The starting design was an 85-residue minibinder whose four helices and connecting loops lay along two long helices of the target, the Streptococcus plasmid mobilization relaxosome protein MobC. All structures and outcomes described here were predicted by a model, and none was measured.

Target sequence: MEKRTRPNQLKIRLSDKELAQVRQKYGQSRSKSMRHFVLKCILETSIYEVDMQPFRELQHLLSKTSTNVNQIAKKVNTYSLVYKEDITTIQNEIHRLSKELNKLQNILYNRTNQGDI

Starting design: MEDFDFEGFFKENRKNLSKEEKKIISKKGPPAEPIEEIIKGLSIILEALKKDPNADKEDIEEVEEMLKFLKKMLKLRKSIEKLLE

Structure prediction before any mutation:
């Protein structure tokens, strides 16, 4: 019995423009076959991108929190007194940081697990 | 606050991130300098609380917990940098 090394096919339909673009990219590559080129591009590329909004929100919160903590620390250096209101303010800001990290964790876990459903 | 092991997660999933995603996380993710500044400021506050004999013990514990969280976050930031270089 003859068995094919690669018995499976993946078929796609391309417009003339799409095919020309693929051939141009293949021609610029170091791959010696279209099969190798296509597999390399697909398998080496992440198909799930990280949503960057949680990173930007975290940066904003860190900058705000750093500014507020520095102002409170200067007040403490001047008066040698720590107010409960200031501790509560900082705690609330750090709680928001923790929530954004949990959101990022969920996004990363969902990104890695979406292909397994 | 729950302990999330970001270092373990990125060690396991490093290959699943694109080069552009790694660069964004490394350079535009949580920057180390603001975290270090918060740690410094909270340390000043904690020292003042510890020197005050009338300080509420609960407030000292709250600032210590906040410092613990931020130190873990800074360690995570530095570990991610090394893993993604």
């Amino acid at each position: 019995m003859e068995k094919r090394t690669r018995p499976n096919q993946l078929k796609i339909r391309l417009s003339d423009k799409e095919l020309a673009q693929v051939r141009q990219k293949y021609g610029q590559s170091r791959s010696k076959s279209m099969r190798h080129f296509v597999l390399k591009c697909i398998l080496e590329t992440s198909i799930y991108e990280v949503d960057m909004q949680p990173f930007r929100e975290l940066q904003h919160l860190l900058s705000k929190t750093s500014t507020n903590v520095n102002q409170i620390a200067k007040k403490v250096n001047t008066y040698s007194l720590v107010y409960k209101e200031d501790i509560t303010t900082i705690q609330n800001e750090i709680h928001r940081l923790s929530k954004e990290l949990n959101k990022l964790q969920n996004i990363l876990y969902n990104r890695t697990n979406q292909g397994d459903i | 606050m729950e302990d999330f092991d970001f270092e373990g997660f990125f060690k396991e999933n490093r290959k699943n991130l694109s080069k552009e995603e790694k660069k964004i996380i490394s350079k535009k993710g949580p920057p180390a300098e603001p975290i270090e500044e918060i740690i410094k400021g909270l340390s000043i506050i904690l020292e003042a609380l510890k020197k005050d004999p009338n300080a509420d013990k609960e407030d000292i514990e709250e600032v210590e917990e906040m410092l613990k969280f931020l130190k873990k976050m800074l360690k995570l930031r530095k570990s991610i940098e090394k893993l993604l270089e």

The binder's third helix followed the target from Leu62 toward Val82, presenting Ile35, Ile38, Ile45 and Leu49. Its fourth helix laid Met66, Phe69 and Met73 along the target's Ile90 to Leu101. Salt bridges joined binder Glu21 and Asp59 to target Arg111 and Lys84, respectively. Each mutant was compared with the reference, the best design up to that point.

## Mutant 1

Ile45→Glu + Leu49→Arg + Val63→Ile came out far behind in the prediction. Binder Ile45 and Leu49 had covered the target's Ile72, Val82 and Ile87, whereas their replacements lay near target Leu81 in a different pose. Charges probably suited that hydrophobic patch poorly, although no substitution was tested alone.

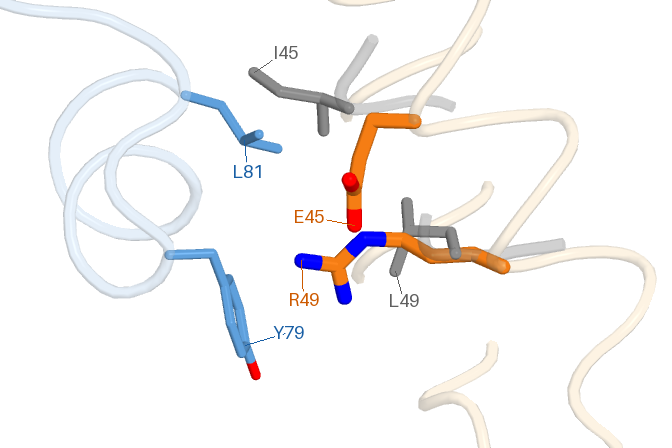
Ile45→Glu and Leu49→Arg near target Tyr79 and Leu81, with the old binder overlaid on the new pose, old side chains gray, new ones orange and target residues blue. Each close-up shows one of several predicted models, with close polar atoms joined by dashes; the text follows the consensus of the predictions, so the two can differ.

## Mutant 2

Gly29→Phe made binding more likely, by the model, and gave a new reference. The loop glycine had only grazed target Phe55 and Gln59, while the phenylalanine reached target Leu104, plausibly burying more hydrophobic surface. The binder's N-terminus also gained contacts with target Ser98, Lys99 and Gln105.

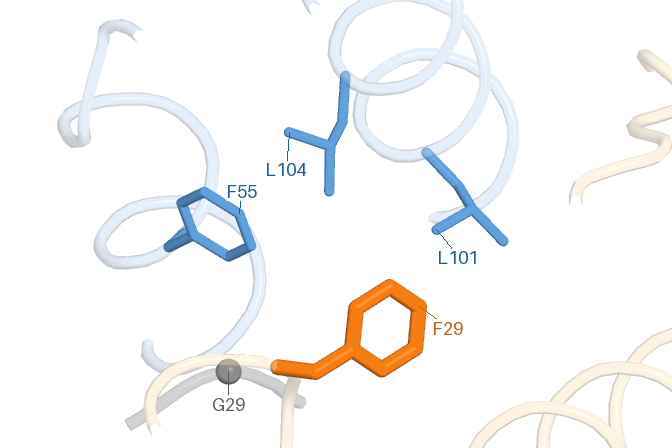
Gly29→Phe beside target Phe55, Leu101 and Leu104.

## Mutant 3

Ile38→Val + Ile45→Met + Leu70→Phe finished about level in the prediction and was not kept. In the third helix, Val38 still met target Thr65 and Ser66, and Met45 added target Ile90 to the isoleucine's partners. Phe70, in the fourth, settled against target Ile94 and Leu97. These hydrophobic exchanges appeared tolerated, without net benefit.

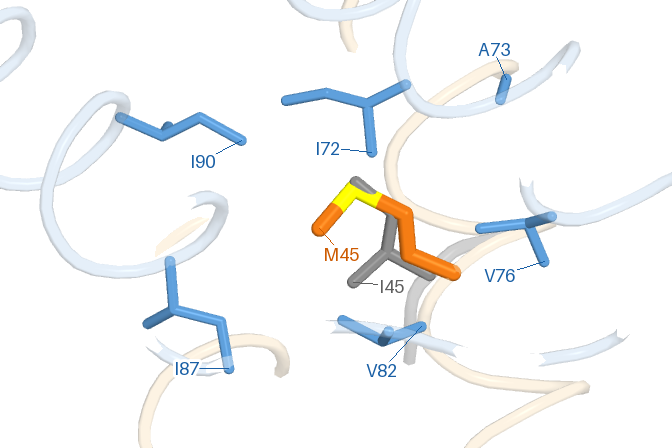
Ile45→Met among target Ile72, Val82 and Ile90.

## Mutant 4

Glu12→Ile left predicted binding essentially unchanged. The first-helix glutamate had no stable partner, and isoleucine reached target Leu108 and Thr112. Contacts lost elsewhere, including binder Phe6 with target Leu104, may have offset this gain. The reference stood.

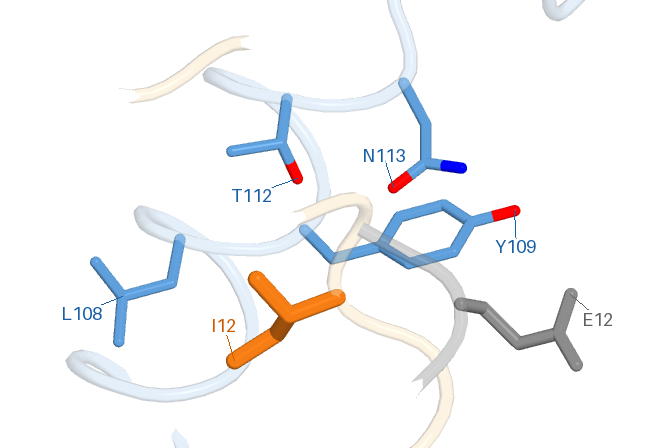
Glu12→Ile near target Leu108 and Thr112, with the old binder overlaid on the new pose.

## Mutant 5

Asn13→Leu + Ile25→Val + Ile45→Met came out ahead in the prediction, and all three joined Phe29 in the reference. First-helix Leu13 gave up target Thr112 and only brushed Leu108. Second-helix Val25 kept target Phe55 but lost Leu108, and Met45 retained target Ile72 and Val82. Binder Phe4 and Phe9 gained contacts, but the same gains had brought no advantage in mutant 3. The contacts thus offered no clear explanation, and no single substitution could be credited.

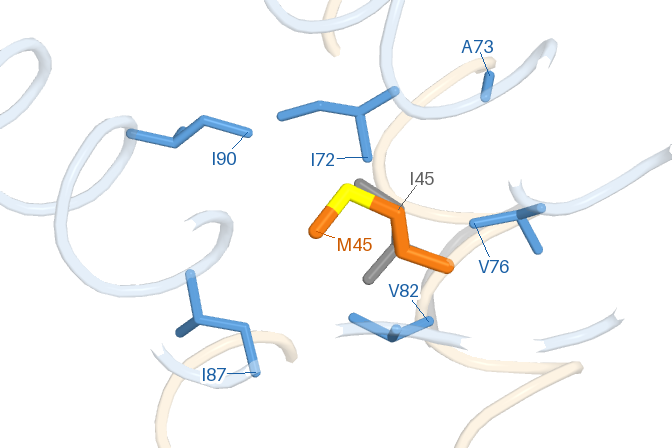
Ile45→Met beside target Ile72, Val76 and Val82.

## Mutant 6

With Glu62→Asp, the design was about as likely to bind, by the model, and the reference stayed. The shorter fourth-helix side chain lost a hydrogen bond to target Gln91 and scarcely reached Ile87, suggesting that those contacts contributed little.

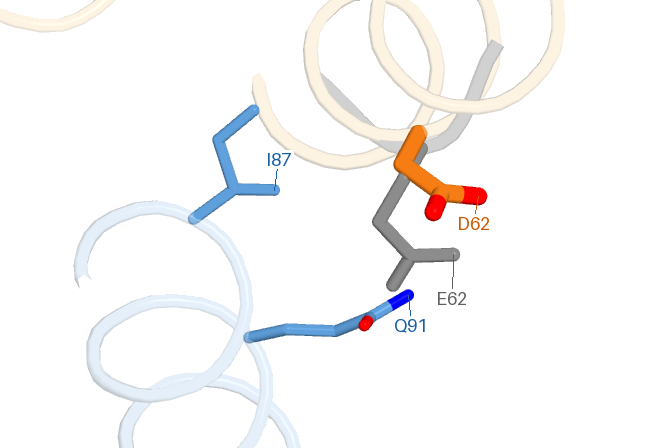
Glu62→Asp opposite target Ile87 and Gln91.

## Mutant 7

Phe4→Leu + Glu20→Asp + Val25→Ile fell behind in the prediction. In the N-terminal loop, Leu4 kept target Leu101 and Asn102 but exchanged Gln105 for Ser98. In the second helix, Asp20 lost target Tyr48, while the restored Ile25 added target Val50. Losing the aromatic ring or the glutamate's reach could have mattered, but the effects were not separated.

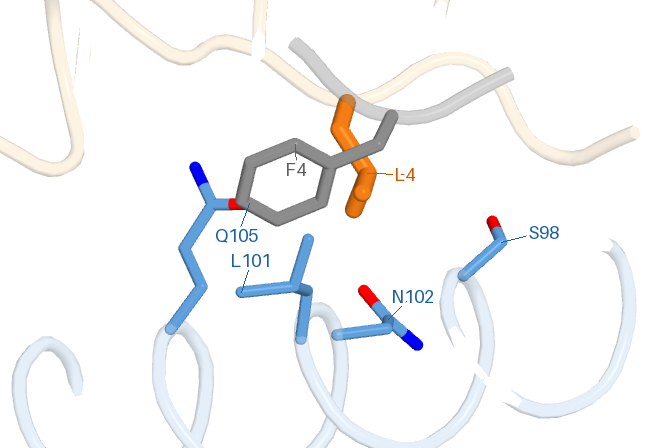
Phe4→Leu against target Ser98, Leu101, Asn102 and Gln105.

## Mutant 8

Pro31→Lys made no appreciable difference to the prediction and was not carried forward. Neither residue engaged the target consistently, which probably explained the tolerance at this loop position.

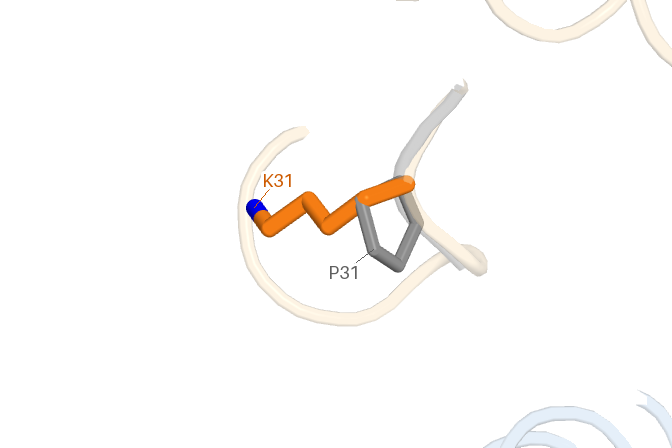
Pro31→Lys, with no target residue near enough to be drawn.

## Mutant 9

Phe6→Tyr + Leu42→His + Met73→Leu was far less likely to bind, by the model. Binder Phe6 and Met73 had both rested on target Leu101, and Leu42 had lain loosely near target Val69, Ile90 and Ile94. In the changed pose, Tyr6 hydrogen-bonded to target Glu57, His42 met target Tyr83, and Leu73 moved to target Glu93, Ile94 and Leu97. Added polarity on the hydrophobic face may have disfavored the earlier arrangement, though no single cause was isolated.

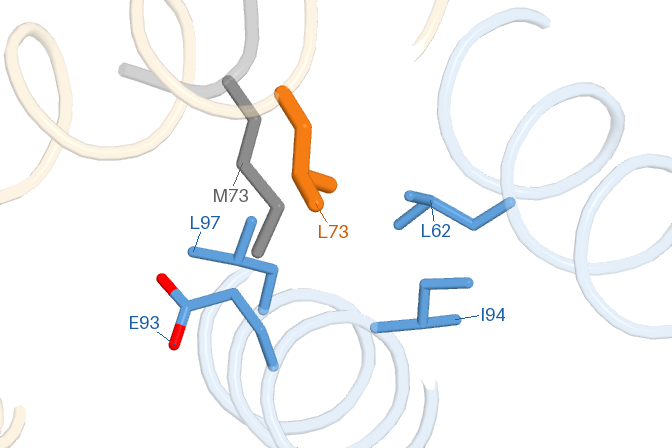
Met73→Leu with target Leu62, Glu93, Ile94 and Leu97, the old binder overlaid on the new pose.

## Mutant 10

The prediction placed Glu20→Gly + Lys28→Leu + Ile38→Leu behind the reference. Binder Leu28 preserved the lysine's contacts and Leu38 added target Leu62 and Val69. However, Gly20 lost target Tyr48, and binder Glu37 lost its hydrogen bond to target Ser66. Either loss, or glycine's low helix propensity, might have outweighed the added packing.

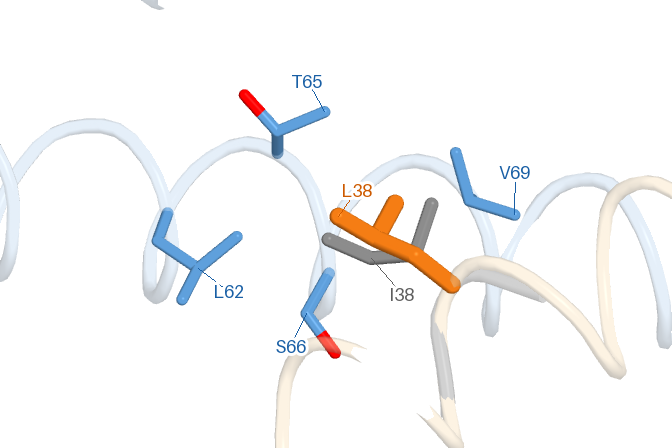
Ile38→Leu facing target Leu62, Thr65, Ser66 and Val69.

## Mutant 11

Pro30→Arg lowered the modelled likelihood of binding. The loop proline had nestled against target Leu58, Gln59 and Leu62, whereas arginine made only a backbone hydrogen bond to Gln59. Neighboring binder Lys28 and Phe29 lost target Phe55 and Leu101, respectively, suggesting that the rigid ring had also positioned the loop.

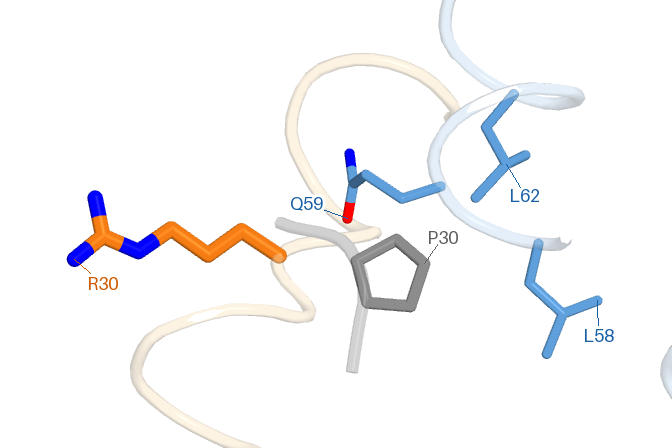
Pro30→Arg beside target Leu58, Gln59 and Leu62.

## Mutant 12

Glu12→Asp + Phe29→Trp + Asp56→Gln roughly tied with the reference in the prediction and was set aside. The larger Trp29 kept target Phe55 and Leu101 and added Leu58 and Leu104, while binder Asp12 remained peripheral. Gln56, in a loop, forfeited a salt bridge to target Lys84. Gain and loss may have cancelled, or both may have been small.

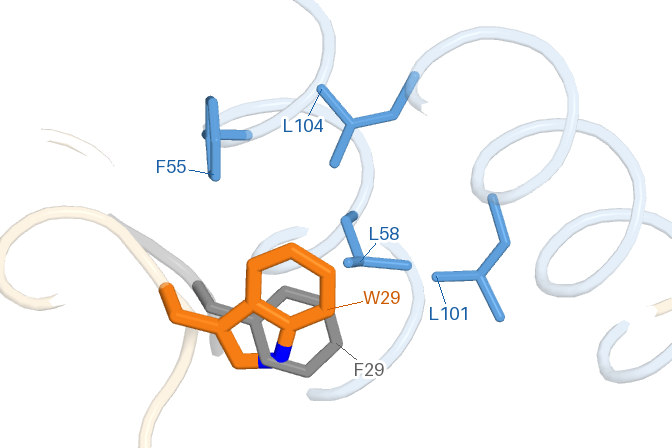
Phe29→Trp among target Phe55, Leu58, Leu101 and Leu104.

## Mutant 13

Phe9→His came out behind in the prediction. The first-helix phenylalanine had spanned target Leu104, Gln105 and Leu108. Histidine hydrogen-bonded to Gln105 but left both leucines, so a polar bond apparently could not replace the hydrophobic burial.

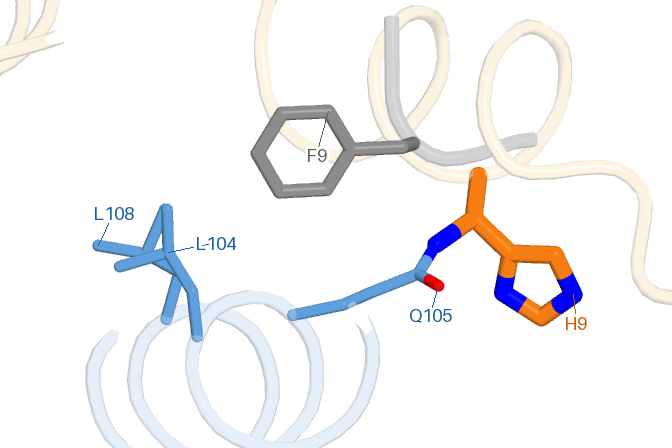
Phe9→His against target Leu104, Gln105 and Leu108.

## Mutant 14

Leu17→Lys came out neither ahead nor behind in the prediction and was not adopted. The loop leucine had skimmed target Leu108 and Arg111, and lysine formed hydrogen bonds to target Thr112 and the Leu108 backbone. At the interface edge, such bonds may have offered little over bonds to water.

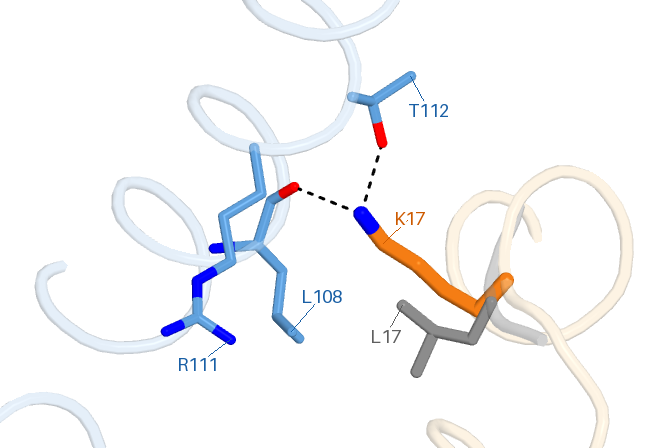
Leu17→Lys near target Leu108, Arg111 and Thr112.

## Mutant 15

After Lys28→Asn, binding was about equally likely, by the model, and the reference held. The second-helix asparagine still lay against target Met52 and Phe55, and the lost backbone hydrogen bond to target Gln59 seemed dispensable.

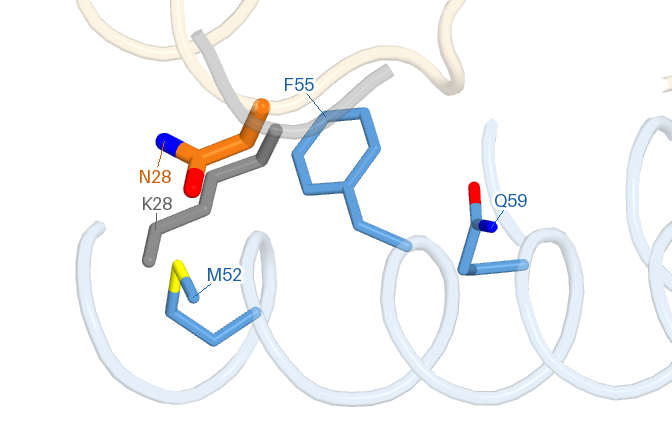
Lys28→Asn with target Met52, Phe55 and Gln59.

## Mutant 16

Pro30→His trailed the reference in the prediction. Like arginine, histidine made a backbone hydrogen bond to target Gln59 but abandoned Leu58 and Leu62, and binder Lys28 and Phe29 again lost contacts. The shared pattern pointed to removal of the proline as the likely cause.

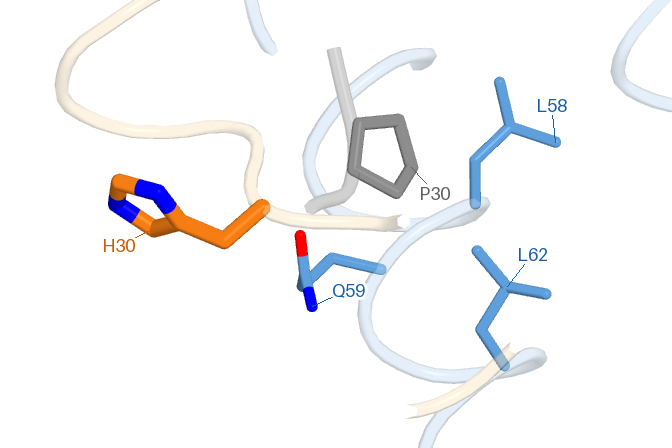
Pro30→His beside target Leu58, Gln59 and Leu62.

## Final design and target preferences

The best design was mutant 5, carrying Asn13→Leu + Ile25→Val + Gly29→Phe + Ile45→Met. It came out far ahead of the starting design in the prediction, with a confidently modelled interface.

Final design: MEDFDFEGFFKELRKNLSKEEKKIVSKKFPPAEPIEEIIKGLSIMLEALKKDPNADKEDIEEVEEMLKFLKKMLKLRKSIEKLLE

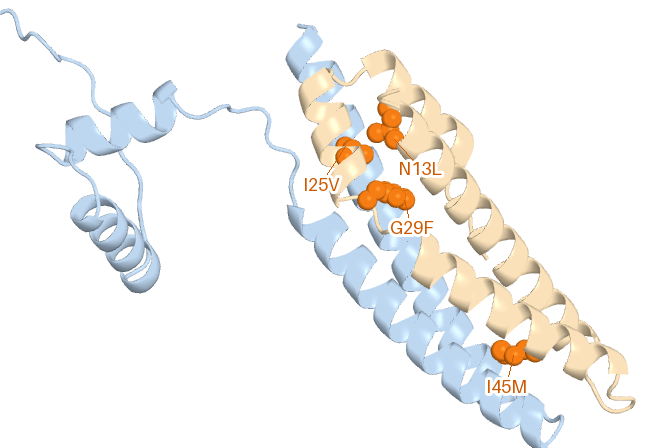
The final complex, with the target pale blue, the binder pale orange and side chains that differ from the start as orange spheres.

The predictions favored a continuous hydrophobic face along both target helices. Single substitutions gave the clearest support for an aromatic residue at binder position 29 near target Phe55 and Leu101, proline at 30 against target Leu58 and Leu62, and phenylalanine at 9 over target Leu104 and Leu108. Combined substitutions suggested keeping binder positions 6, 42, 45, 49 and 73 nonpolar, with isoleucine or methionine at 45, and retaining Phe4 and Glu20. Binder Met66 and Phe69 and the salt bridges from Glu21 and Asp59 remained in the final interface but were never varied.

The model was largely indifferent to the changes tried at binder positions 12, 17, 31 and 62, and to asparagine at 28. It disfavored designs that put charged or polar groups on the hydrophobic face or traded nonpolar packing for a hydrogen bond.